Walking through mutations in a nanobody against L-rhamnose mutarotase

A lysine in a helix stands out at this site: it offers a positive charge on a surface otherwise rich in tryptophan, phenylalanine, methionine and alanine. The target is bacterial L-rhamnose mutarotase, an enzyme that interconverts the two ring forms of the sugar L-rhamnose, and the binder is a nanobody. Every verdict on binding here comes from a computed estimate of the interface, and the structures are modelled too; nothing has been measured.

Target: MQKFGQVIRLKPEHYDEYVKAHAEVWPEVLAQIKASHIQNYSIFHHDGLLFAYFEYVGHDFEGDMAAMAADPITQKWWAWMKPMQQPLPEAGEAWWQNMEQVFELN
Starting binder: QVQLQESGGGLVQPGGSLRLSCAASGSIKSRVFMGWYRQVPGKERELVATISNSGTTVFADSARGRFTISRGNAKNTVYLQMNNLKPEDTAVYYCWSMNEWFPSEDTWGQGTQVTVSS

Structure prediction before any mutation:
Amino acid sequence: MQKFGQVIRLKPEHYDEYVKAHAEVWPEVLAQIKASHIQNYSIFHHDGLLFAYFEYVGHDFEGDMAAMAADPITQKWWAWMKPMQQPLPEAGEAWWQNMEQVFELN
Amino acid sequence: QVQLQESGGGLVQPGGSLRLSCAASGSIKSRVFMGWYRQVPGKERELVATISNSGTTVFADSARGRFTISRGNAKNTVYLQMNNLKPEDTAVYYCWSMNEWFPSEDTWGQGTQVTVSS
């Protein structure tokens, strides 16, 4: 199992739209996330930041990420989300900034 | 800014073959994913095949077994070999790339027409 913590900024003018969209995430997007062996996926908002947590429980990380990246409905969802978001400066070429895990209790 | 240049489209008879090529330019870093999608007028764009910089492939069911996908040595070129072409493969084929394993900047080509008719 791999654990991921990620952070990105949410543009304040898009807060209501972002929250509404995530109240009814498209079923095909949810299905692809599950098919890619991602679980316990949560997104939290505080003070203009979105914090994501999820777990990867598959055995073929590259294959599972490749399947998700290739899915056209997932691509449409991402194209809708990205204009609402602003990458942090330190993210470089990544969109979401990966965070270091500093504590764990199983 | 990343640009994708496509080539190899055209007219072919059923049962024939075509090879599509796409080159990415302007990238600071090798594209993690490159691939091909196609669109018939009035329908949604659909997956044909993708390949990662490590060689991981994804194929649509309609392409599996008939099409192969590969990348050039520098990883910024992608090829689609299409064999045993059928009339239903007629579409505009778009090159696509994305620069990271997680959601990131993606780029689409202008498209190249593939027409399969007797």
């Amino acid at each position: 199992m791999q654990k991921f913590g990620q952070v990105i900024r949410l543009k304040p003018e898009h807060y209501d739209e972002y929250v509404k969209a995530h109240a009814e995430v498209w079923p095909e997007v949810l299905a692809q996330i599950k098919a890619s062996h991602i679980q316990n996926y949560s997104i939290f908002h505080h003070d203009g930041l979105l914090f994501a947590y999820f777990e990867y429980v598959g055995h073929d990380f590259e294959g599972d990420m490749a399947a998700m990246a290739a899915d056209p409905i997932t691509q449409k969802w991402w194209a809708w989300m990205k204009p609402m978001q602003q990458p942090l400066p330190e993210a470089g070429e990544a969109w979401w900034q990966n965070m270091e895990q500093v504590f764990e209790l199983n | 800014q990343v640009q994708l240049q496509e080539s190899g489209g055209g007219l072919v008879q059923p049962g024939g073959s075509l090879r599509l090529s796409c080159a990415a330019s302007g990238s600071i870093k090798s594209r993690v994913f490159m691939g091909w999608y196609r669109q018939v007028p009035g329908k949604e764009r659909e997956l044909v095949a993708t390949i990662s910089n490590s060689g991981t492939t994804v194929f649509a069911d309609s392409a599996r077994g008939r099409f192969t996908i590969s990348r050039g040595n520098a990883k910024n070129t992608v090829y689609l070999q299409m064999n045993n072409l059928k009339p239903e493969d007629t579409a505009v084929y778009y090159c696509w790339s994305m620069n990271e394993w997680f959601p990131s900047e993606d780029t689409w080509g202008q498209g190249t027409q593939v027409t399969v008719s007797s």

Residues are numbered straight along each chain, not by an antibody scheme. The lysine is target Lys82. In the starting model, binder Asp106 forms a salt bridge with it and the backbone of binder Ser104 hydrogen-bonds to it. Nearby, binder Met98 and Pro103 pack on target Trp78, and binder Phe102 sits among target Phe4, Phe54, Phe61 and Met65. Binder Thr50, Val58 and Leu47 cover target Ala70, while binder Glu44 pairs with target Lys76. This starting binder is the first current lead.

The first mutant combines Ser54 to Arg, Thr56 to Ser, Phe102 to Tyr and Ser104 to His. Ser54 hydrogen-bonds to target Glu62, Thr56 only grazes the helix near it, and Phe102 and Ser104 make the contacts just described. It is this set of four that is being evaluated, and the resulting binder is predicted to be far looser than the current lead, which stays. The model finds no dependable placement. Tyr102 may bring an unwelcome hydroxyl to a greasy pocket, but the four changes cannot be separated.

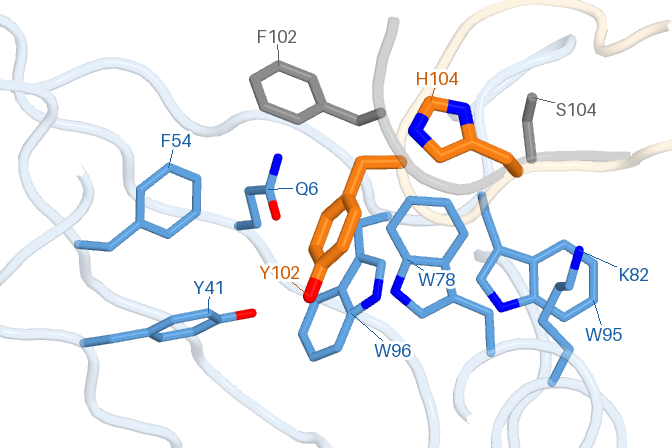
Phe102 to Tyr and Ser104 to His, laid onto the earlier pose, near target Phe54, Trp78 and Lys82; the old side chains are gray, the new ones orange and the target's residues blue. Here and below, any dashes link polar atoms that lie close in one sampled model; the description keeps to bonds found in a majority of the models.

The next mutant carries Lys29 to Gln, Thr50 to Tyr, Ser54 to Tyr and Met98 to Phe. Lys29 packs against target Glu93, Thr50 against Ala70 and Met98 against Trp78, while Ser54 hydrogen-bonds to Glu62. For this variant, the predicted affinity declines sharply, and the current lead stays. No trustworthy pose emerges. Gln29 gives up a positive charge near acidic Glu93, which may contribute, though the blame cannot be assigned.

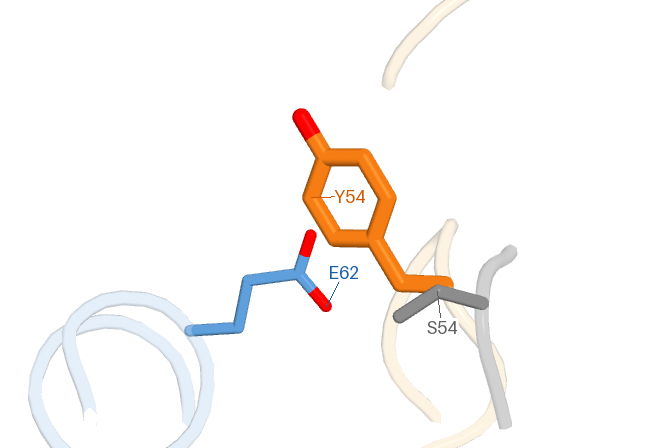
Ser54 to Tyr, laid onto the earlier pose, beside target Glu62.

Now come Asn99 to His, Pro103 to Arg, Ser104 to Phe and Asp106 to Ser. Asn99 lies only loosely against target Glu93, Pro103 packs on Trp78, and Ser104 and Asp106 both engage Lys82. Predicted affinity for the target after these four mutations: greatly reduced. The lead is unchanged, and the model cannot place the mutant reliably. Ser106 lacks the negative charge that pairs with Lys82, a plausible loss within a mixed set.

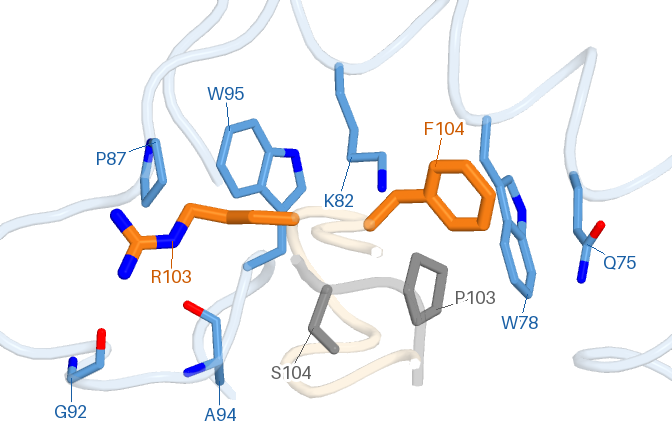
Ser104 to Phe and Pro103 to Arg, laid onto the earlier pose, near target Trp78, Lys82 and Trp95.

A single mutation follows, Pro103 to Ser, at the residue that packs on target Trp78. With Ser103 in place, the binder is expected to bind the target far less readily, so the current lead stays. Its pose is not dependable either. A likely reason is that a polar side chain suits the face of a tryptophan less well than a nonpolar one.

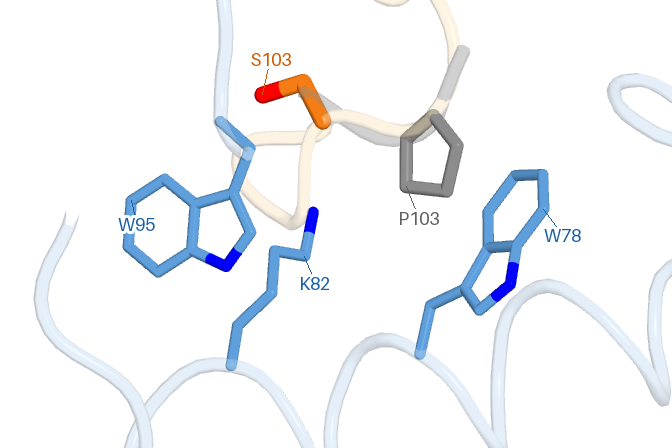
Pro103 to Ser, laid onto the earlier pose, near target Trp78, Lys82 and Trp95.

The next mutant joins Asn53 to Asp, Trp101 to Tyr, Pro103 to Ala and Glu105 to Arg. Trp101 packs on target Glu62 and Met65, and Pro103 on Trp78; Asn53 and Glu105 have no steady contact. Adding these four mutations should, by prediction, make binding tighter, and this mutant becomes the current lead. Tyr101 now packs on Phe61 and Met65. Ala103 keeps Trp78, and its backbone hydrogen-bonds to Lys82. The side chain of Arg105 hydrogen-bonds to the backbone of Gly92 and packs on Trp95, while Asp53 still touches nothing steadily. Arg105's new contacts may help, but no single mutation can claim the gain.

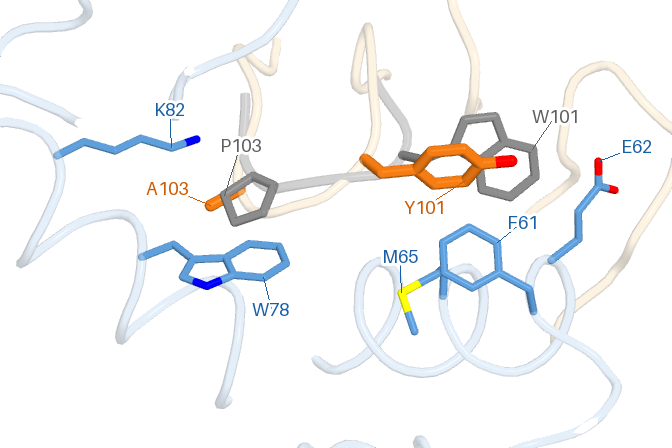
Trp101 to Tyr and Pro103 to Ala, near target Phe61, Met65, Trp78 and Lys82.

On this lead, a mutant takes Ser30 to Ala, Met98 to Val, Tyr101 to Phe and Asp106 to Gly. Ser30 has no steady contact, Met98 packs on target Ala69 and Trp78, Tyr101 on Phe61 and Met65, and Asp106 holds its salt bridge with Lys82. It is this combination that is being evaluated, and the resulting binder is predicted to be much looser than the current lead, which stays. No firm pose is found. Gly106 cannot supply the charge that Lys82 pairs with, one possible cause among four.

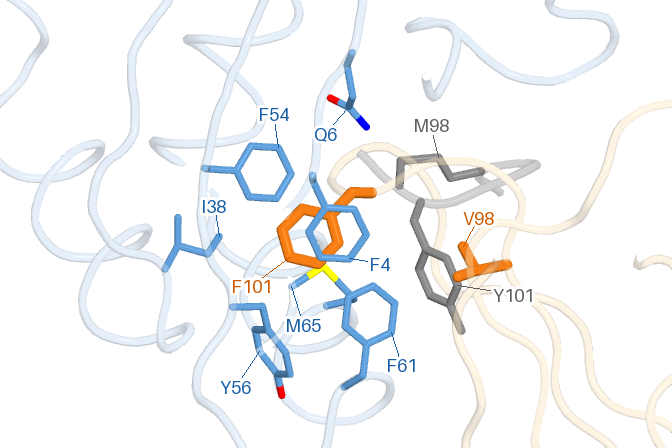
Tyr101 to Phe and Met98 to Val, near target Phe54, Phe61 and Met65.

Ser104 to Gly comes next, alone, at the residue whose backbone hydrogen-bonds to target Lys82. For this variant, the predicted affinity holds steady, and the mutation is not carried forward. The backbone bond to Lys82 remains, which probably explains why losing the side chain costs little. Around it, Phe102 trades Phe4 and Phe61 for Ile38 and Tyr41, Asn99 loses a hydrogen bond to Glu93, and the Arg105 side chain gains one to Glu93's backbone.

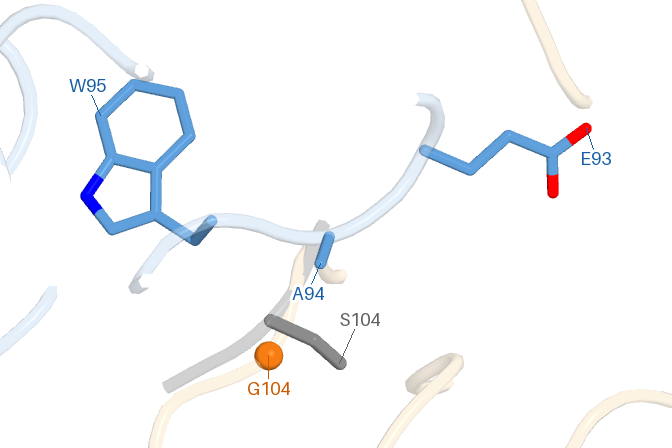
Ser104 to Gly, near target Glu93, Ala94 and Trp95.

Tyr101 to Glu tests the residue that packs on target Phe61 and Met65. Predicted affinity for the target after this mutation: greatly reduced. The current lead stays, and the mutant has no convincing pose. A charged side chain is probably a poor match for these two nonpolar neighbors.

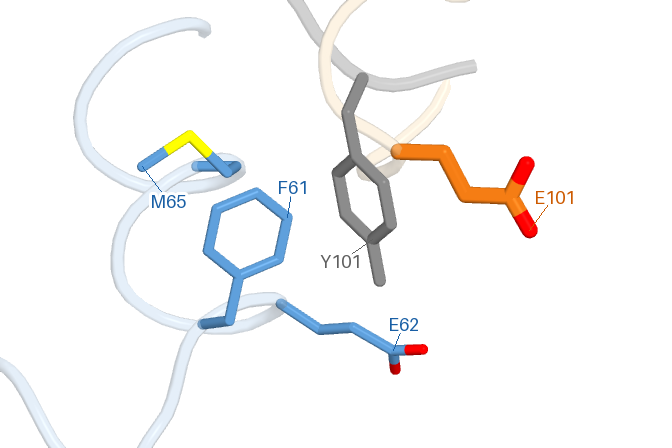
Tyr101 to Glu, near target Phe61, Glu62 and Met65.

Another mutant combines Phe33 to Asn, Tyr101 to Phe, Ala103 to Gly and Ser104 to Ile. Phe33 packs on target Met65, Ala66 and Ala69; Tyr101 covers Phe61 and Met65; Ala103 packs on Trp78, and both it and Ser104 reach Lys82 through their backbones. With all four in place, the binder is expected to bind the target far less readily, and the lead stays. The modelled placement is unreliable. Asn33 puts a polar group where a ring meets nonpolar residues, a possible but unisolated cause.

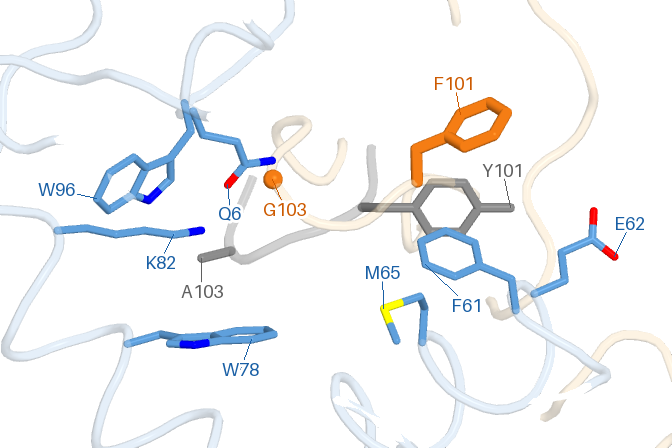
Tyr101 to Phe and Ala103 to Gly, near target Phe61, Met65, Trp78 and Lys82.

Next are Ser30 to Tyr, Asn99 to Gly, Ser104 to Thr and Arg105 to Lys. Ser30 has no steady contact; Asn99 hydrogen-bonds to target Glu93 and packs on it; Ser104 bonds to Lys82 through its backbone; Arg105 touches Gly92 and Trp95. Adding these mutations should, by prediction, make binding much weaker, so the current lead stays. Again the model commits to no pose. Lys105 keeps the positive charge, so charge loss there is no explanation, and the contacts do not single out a culprit.

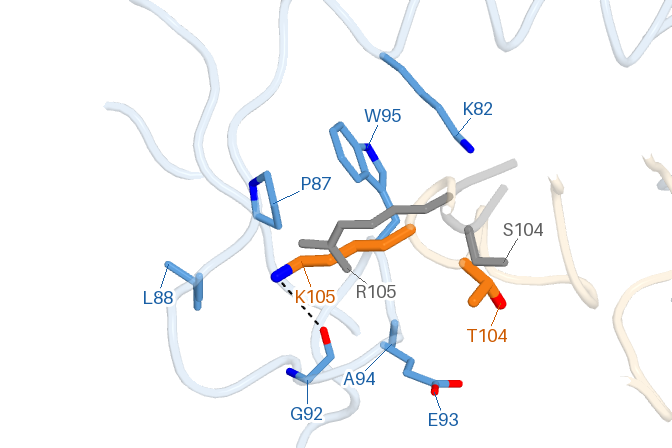
Arg105 to Lys and Ser104 to Thr, near target Lys82, Gly92, Glu93 and Trp95.

Ala103 to Tyr is made alone, replacing the small residue that packs on target Trp78 and bonds to Lys82 through its backbone. It is this mutation that is being evaluated, and the resulting binder is predicted to be looser than the current lead, which stays. Tyr103 packs on Trp78, Lys82, Trp95 and Trp96 and hydrogen-bonds to Gln85. Ser27 and Arg31 also reach Glu93, by a hydrogen bond and a salt bridge. Phe102 gains Tyr41 but leaves Phe4 and Phe61, and residue 103's backbone bond to Lys82 is gone. The added bulk may disturb the loop, though the contacts do not settle it.

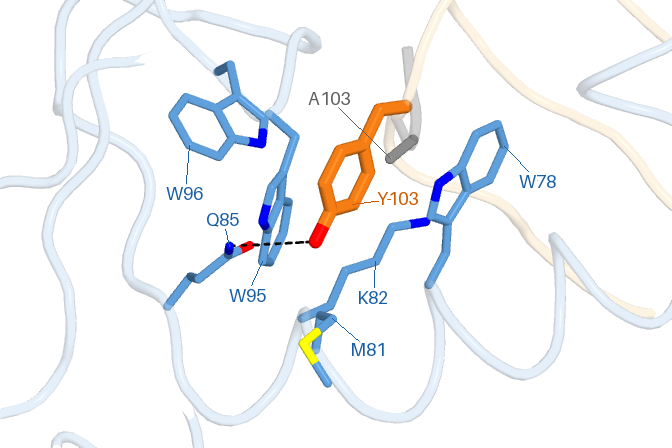
Ala103 to Tyr, near target Trp78, Lys82, Gln85, Trp95 and Trp96.

The following mutant has Phe33 to Asn, Val58 to Met, Glu100 to Gln and Phe102 to Trp. Phe33 packs on target Met65, Ala66 and Ala69, Val58 on Ala66 and Ala70, Glu100 on Ala94, and Phe102 on Phe4, Phe54, Phe61, Met65 and Met68. For this variant, the predicted affinity declines sharply, and the lead stays. Here a pose does form, but shifted. Trp102 meets Ile38, Phe54, Met65, Met68 and Trp78; Asn33's side chain bonds to Ala69's backbone; Met58 packs on Lys76 and Gln100 on Ala66. Tyr37 loses its contacts with Ala70 and Gln75. Trp102's larger ring system may not fit the old pocket, but the four changes stay entangled.

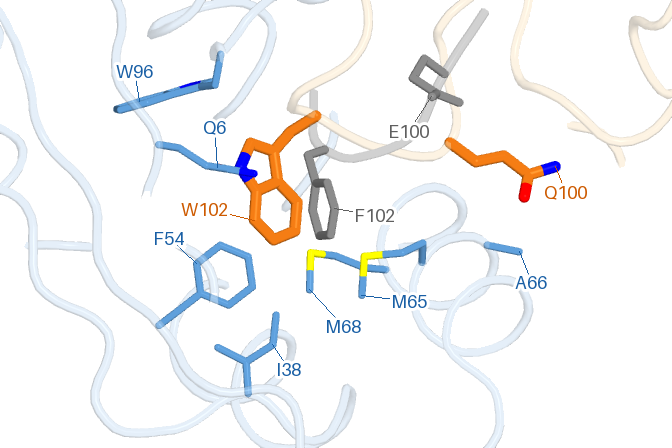
Phe102 to Trp and Glu100 to Gln, near target Ile38, Phe54, Met65 and Met68.

Ser54 to Val, Thr56 to Asp, Met98 to Leu and Ala103 to Ser arrive together. Ser54 hydrogen-bonds to target Glu62, Thr56 brushes Glu62, Gly63 and Ala66, Met98 packs on Ala69 and Trp78, and Ala103 contacts Trp78 and Lys82. Predicted affinity for the target after these mutations: greatly reduced. The current lead stays, with no credible pose for the mutant. Asp56 would place a negative charge near Glu62, which may repel it, but this is only one of four changes.

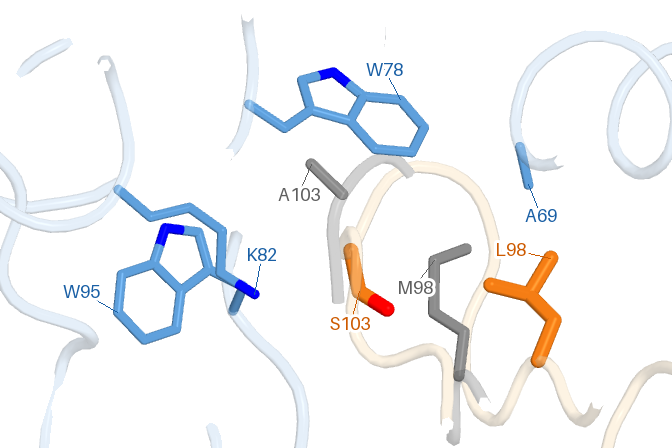
Ala103 to Ser and Met98 to Leu, near target Ala69, Trp78 and Lys82.

Ser104 to Met revisits the backbone contact with target Lys82. With Met104 in place, the binder is expected to bind the target far less readily, and the lead stays. No stable placement is predicted. Since glycine is tolerated here, the long side chain itself is the likely problem.

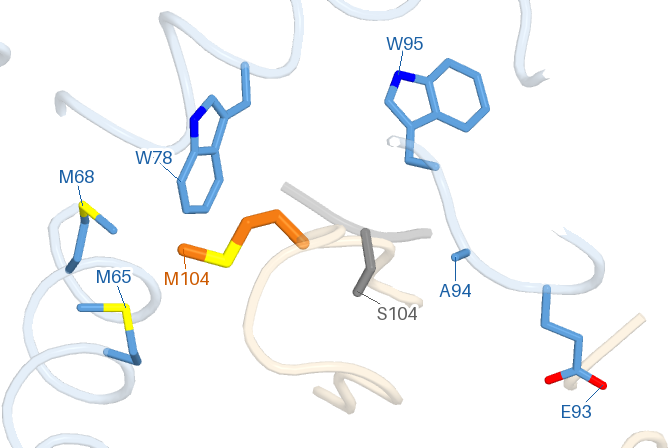
Ser104 to Met, near target Trp78, Glu93, Ala94 and Trp95.

Met98 to Val changes only the residue that packs on target Ala69 and Trp78. Adding it should, by prediction, make binding much weaker, so the current lead stays. The pose is lost as well. Valine is shorter, and probably covers less of this nonpolar surface.

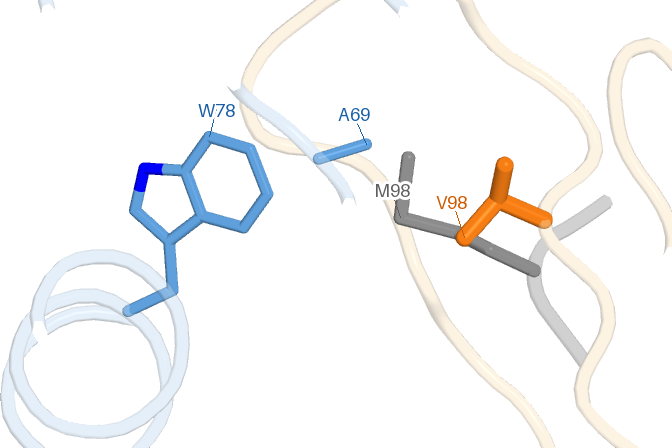
Met98 to Val, near target Ala69 and Trp78.

Tyr101 to Ser returns to the residue against target Phe61 and Met65. It is this mutation that is being evaluated, and the resulting binder is predicted to be far looser than the current lead, which stays. The model offers no secure pose. Serine is small and polar, and has no ring to pack with.

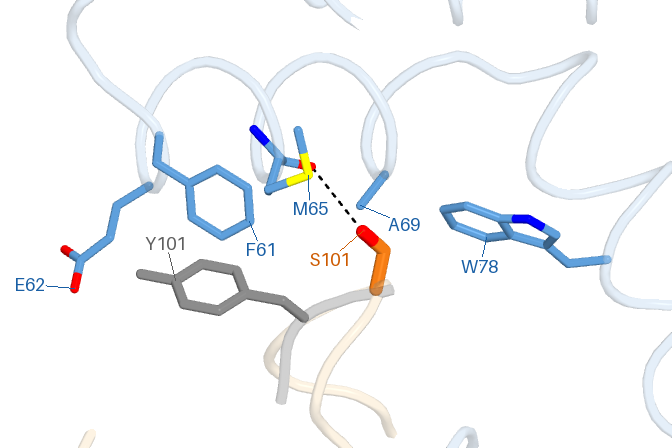
Tyr101 to Ser, near target Phe61, Met65 and Trp78.

Tyr101 to Lys puts a positive charge at the same place, against target Phe61 and Met65. For this variant, the predicted affinity declines sharply; the lead stays, and the pose is again undependable. Glutamate and lysine fare alike, which suggests that charge of either sign is unsuited here.

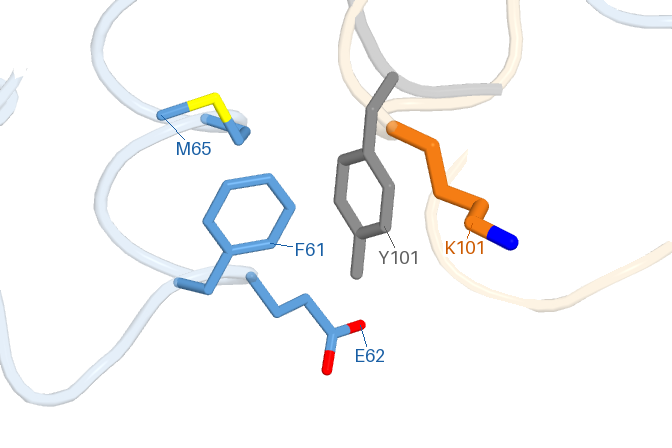
Tyr101 to Lys, near target Phe61, Glu62 and Met65.

Thr56 to Ile alters a residue that only brushes target Glu62, Gly63 and Ala66. Predicted affinity for the target after this mutation: improved. This mutant becomes the current lead. Ile56 makes the same light contacts, and binder Trp108 now packs on Gln75. A nonpolar side chain may suit Ala66 better, but the contacts explain little of the gain.

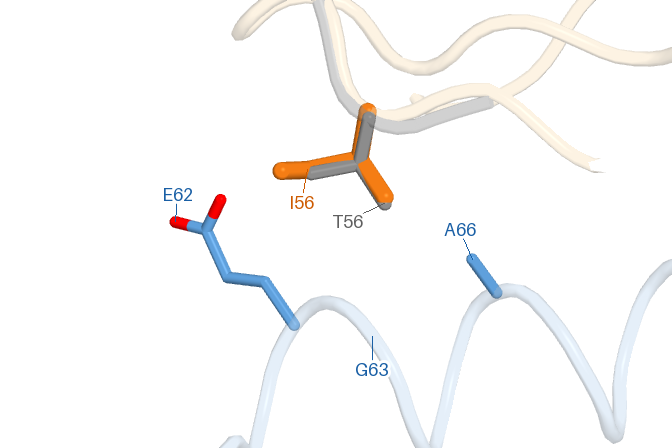
Thr56 to Ile, near target Glu62, Gly63 and Ala66.

Val58 to Met replaces a residue that packs on target Ala66 and Ala70. With Met58 in place, the binder is expected to bind the target far less readily, and the lead stays. No dependable pose appears. The longer side chain is probably too large for a spot that valine fills.

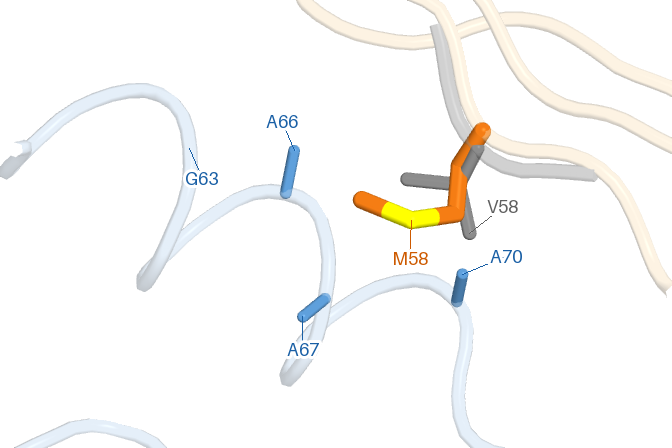
Val58 to Met, laid onto the earlier pose, near target Ala66, Ala67 and Ala70.

The best design overall is therefore the mutant with Ile56, which also carries Asp53, Tyr101, Ala103 and Arg105. It is predicted to bind far better than the starting binder.

Final binder: QVQLQESGGGLVQPGGSLRLSCAASGSIKSRVFMGWYRQVPGKERELVATISDSGITVFADSARGRFTISRGNAKNTVYLQMNNLKPEDTAVYYCWSMNEYFASRDTWGQGTQVTVSS

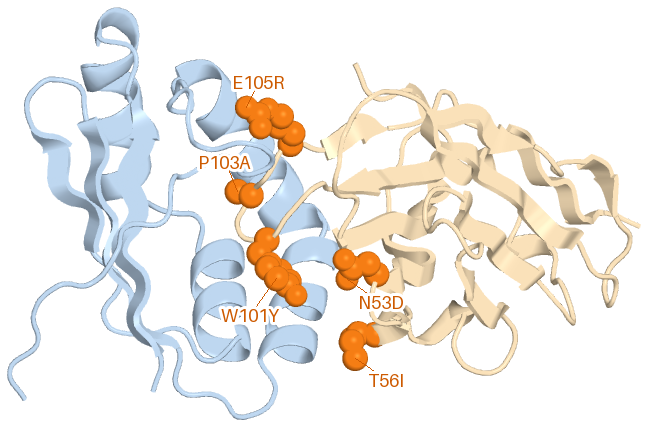
The whole final complex, with the target pale blue, the binder pale orange, and the side chains that differ from the start shown as orange spheres.

What does this target want from a binder? The predictions favor an aromatic, uncharged residue at 101 against target Phe61 and Met65: tyrosine serves, while glutamate, serine and lysine each fail alone. Position 103, on Trp78, favors a small nonpolar side chain; alanine sits in the best design, serine alone hurts the starting binder, and tyrosine alone is worse. Position 98 favors methionine over the shorter valine, and position 58 favors valine over the longer methionine. At 104 the backbone does the work on Lys82, so glycine is tolerated and bulky methionine is best avoided. At 56, isoleucine is favored, for reasons the contacts leave open.

Other lessons are less certain, because the mutations came in groups. Keeping Phe102 in its greasy pocket, Phe33 over the alanines, Ser54 near Glu62 and Asp106 paired with Lys82 all look prudent, and Arg105 looks promising beside Gly92 and Trp95. Tyr37, Glu44 and Leu47 make steady contacts but are never varied, so their importance is only presumed.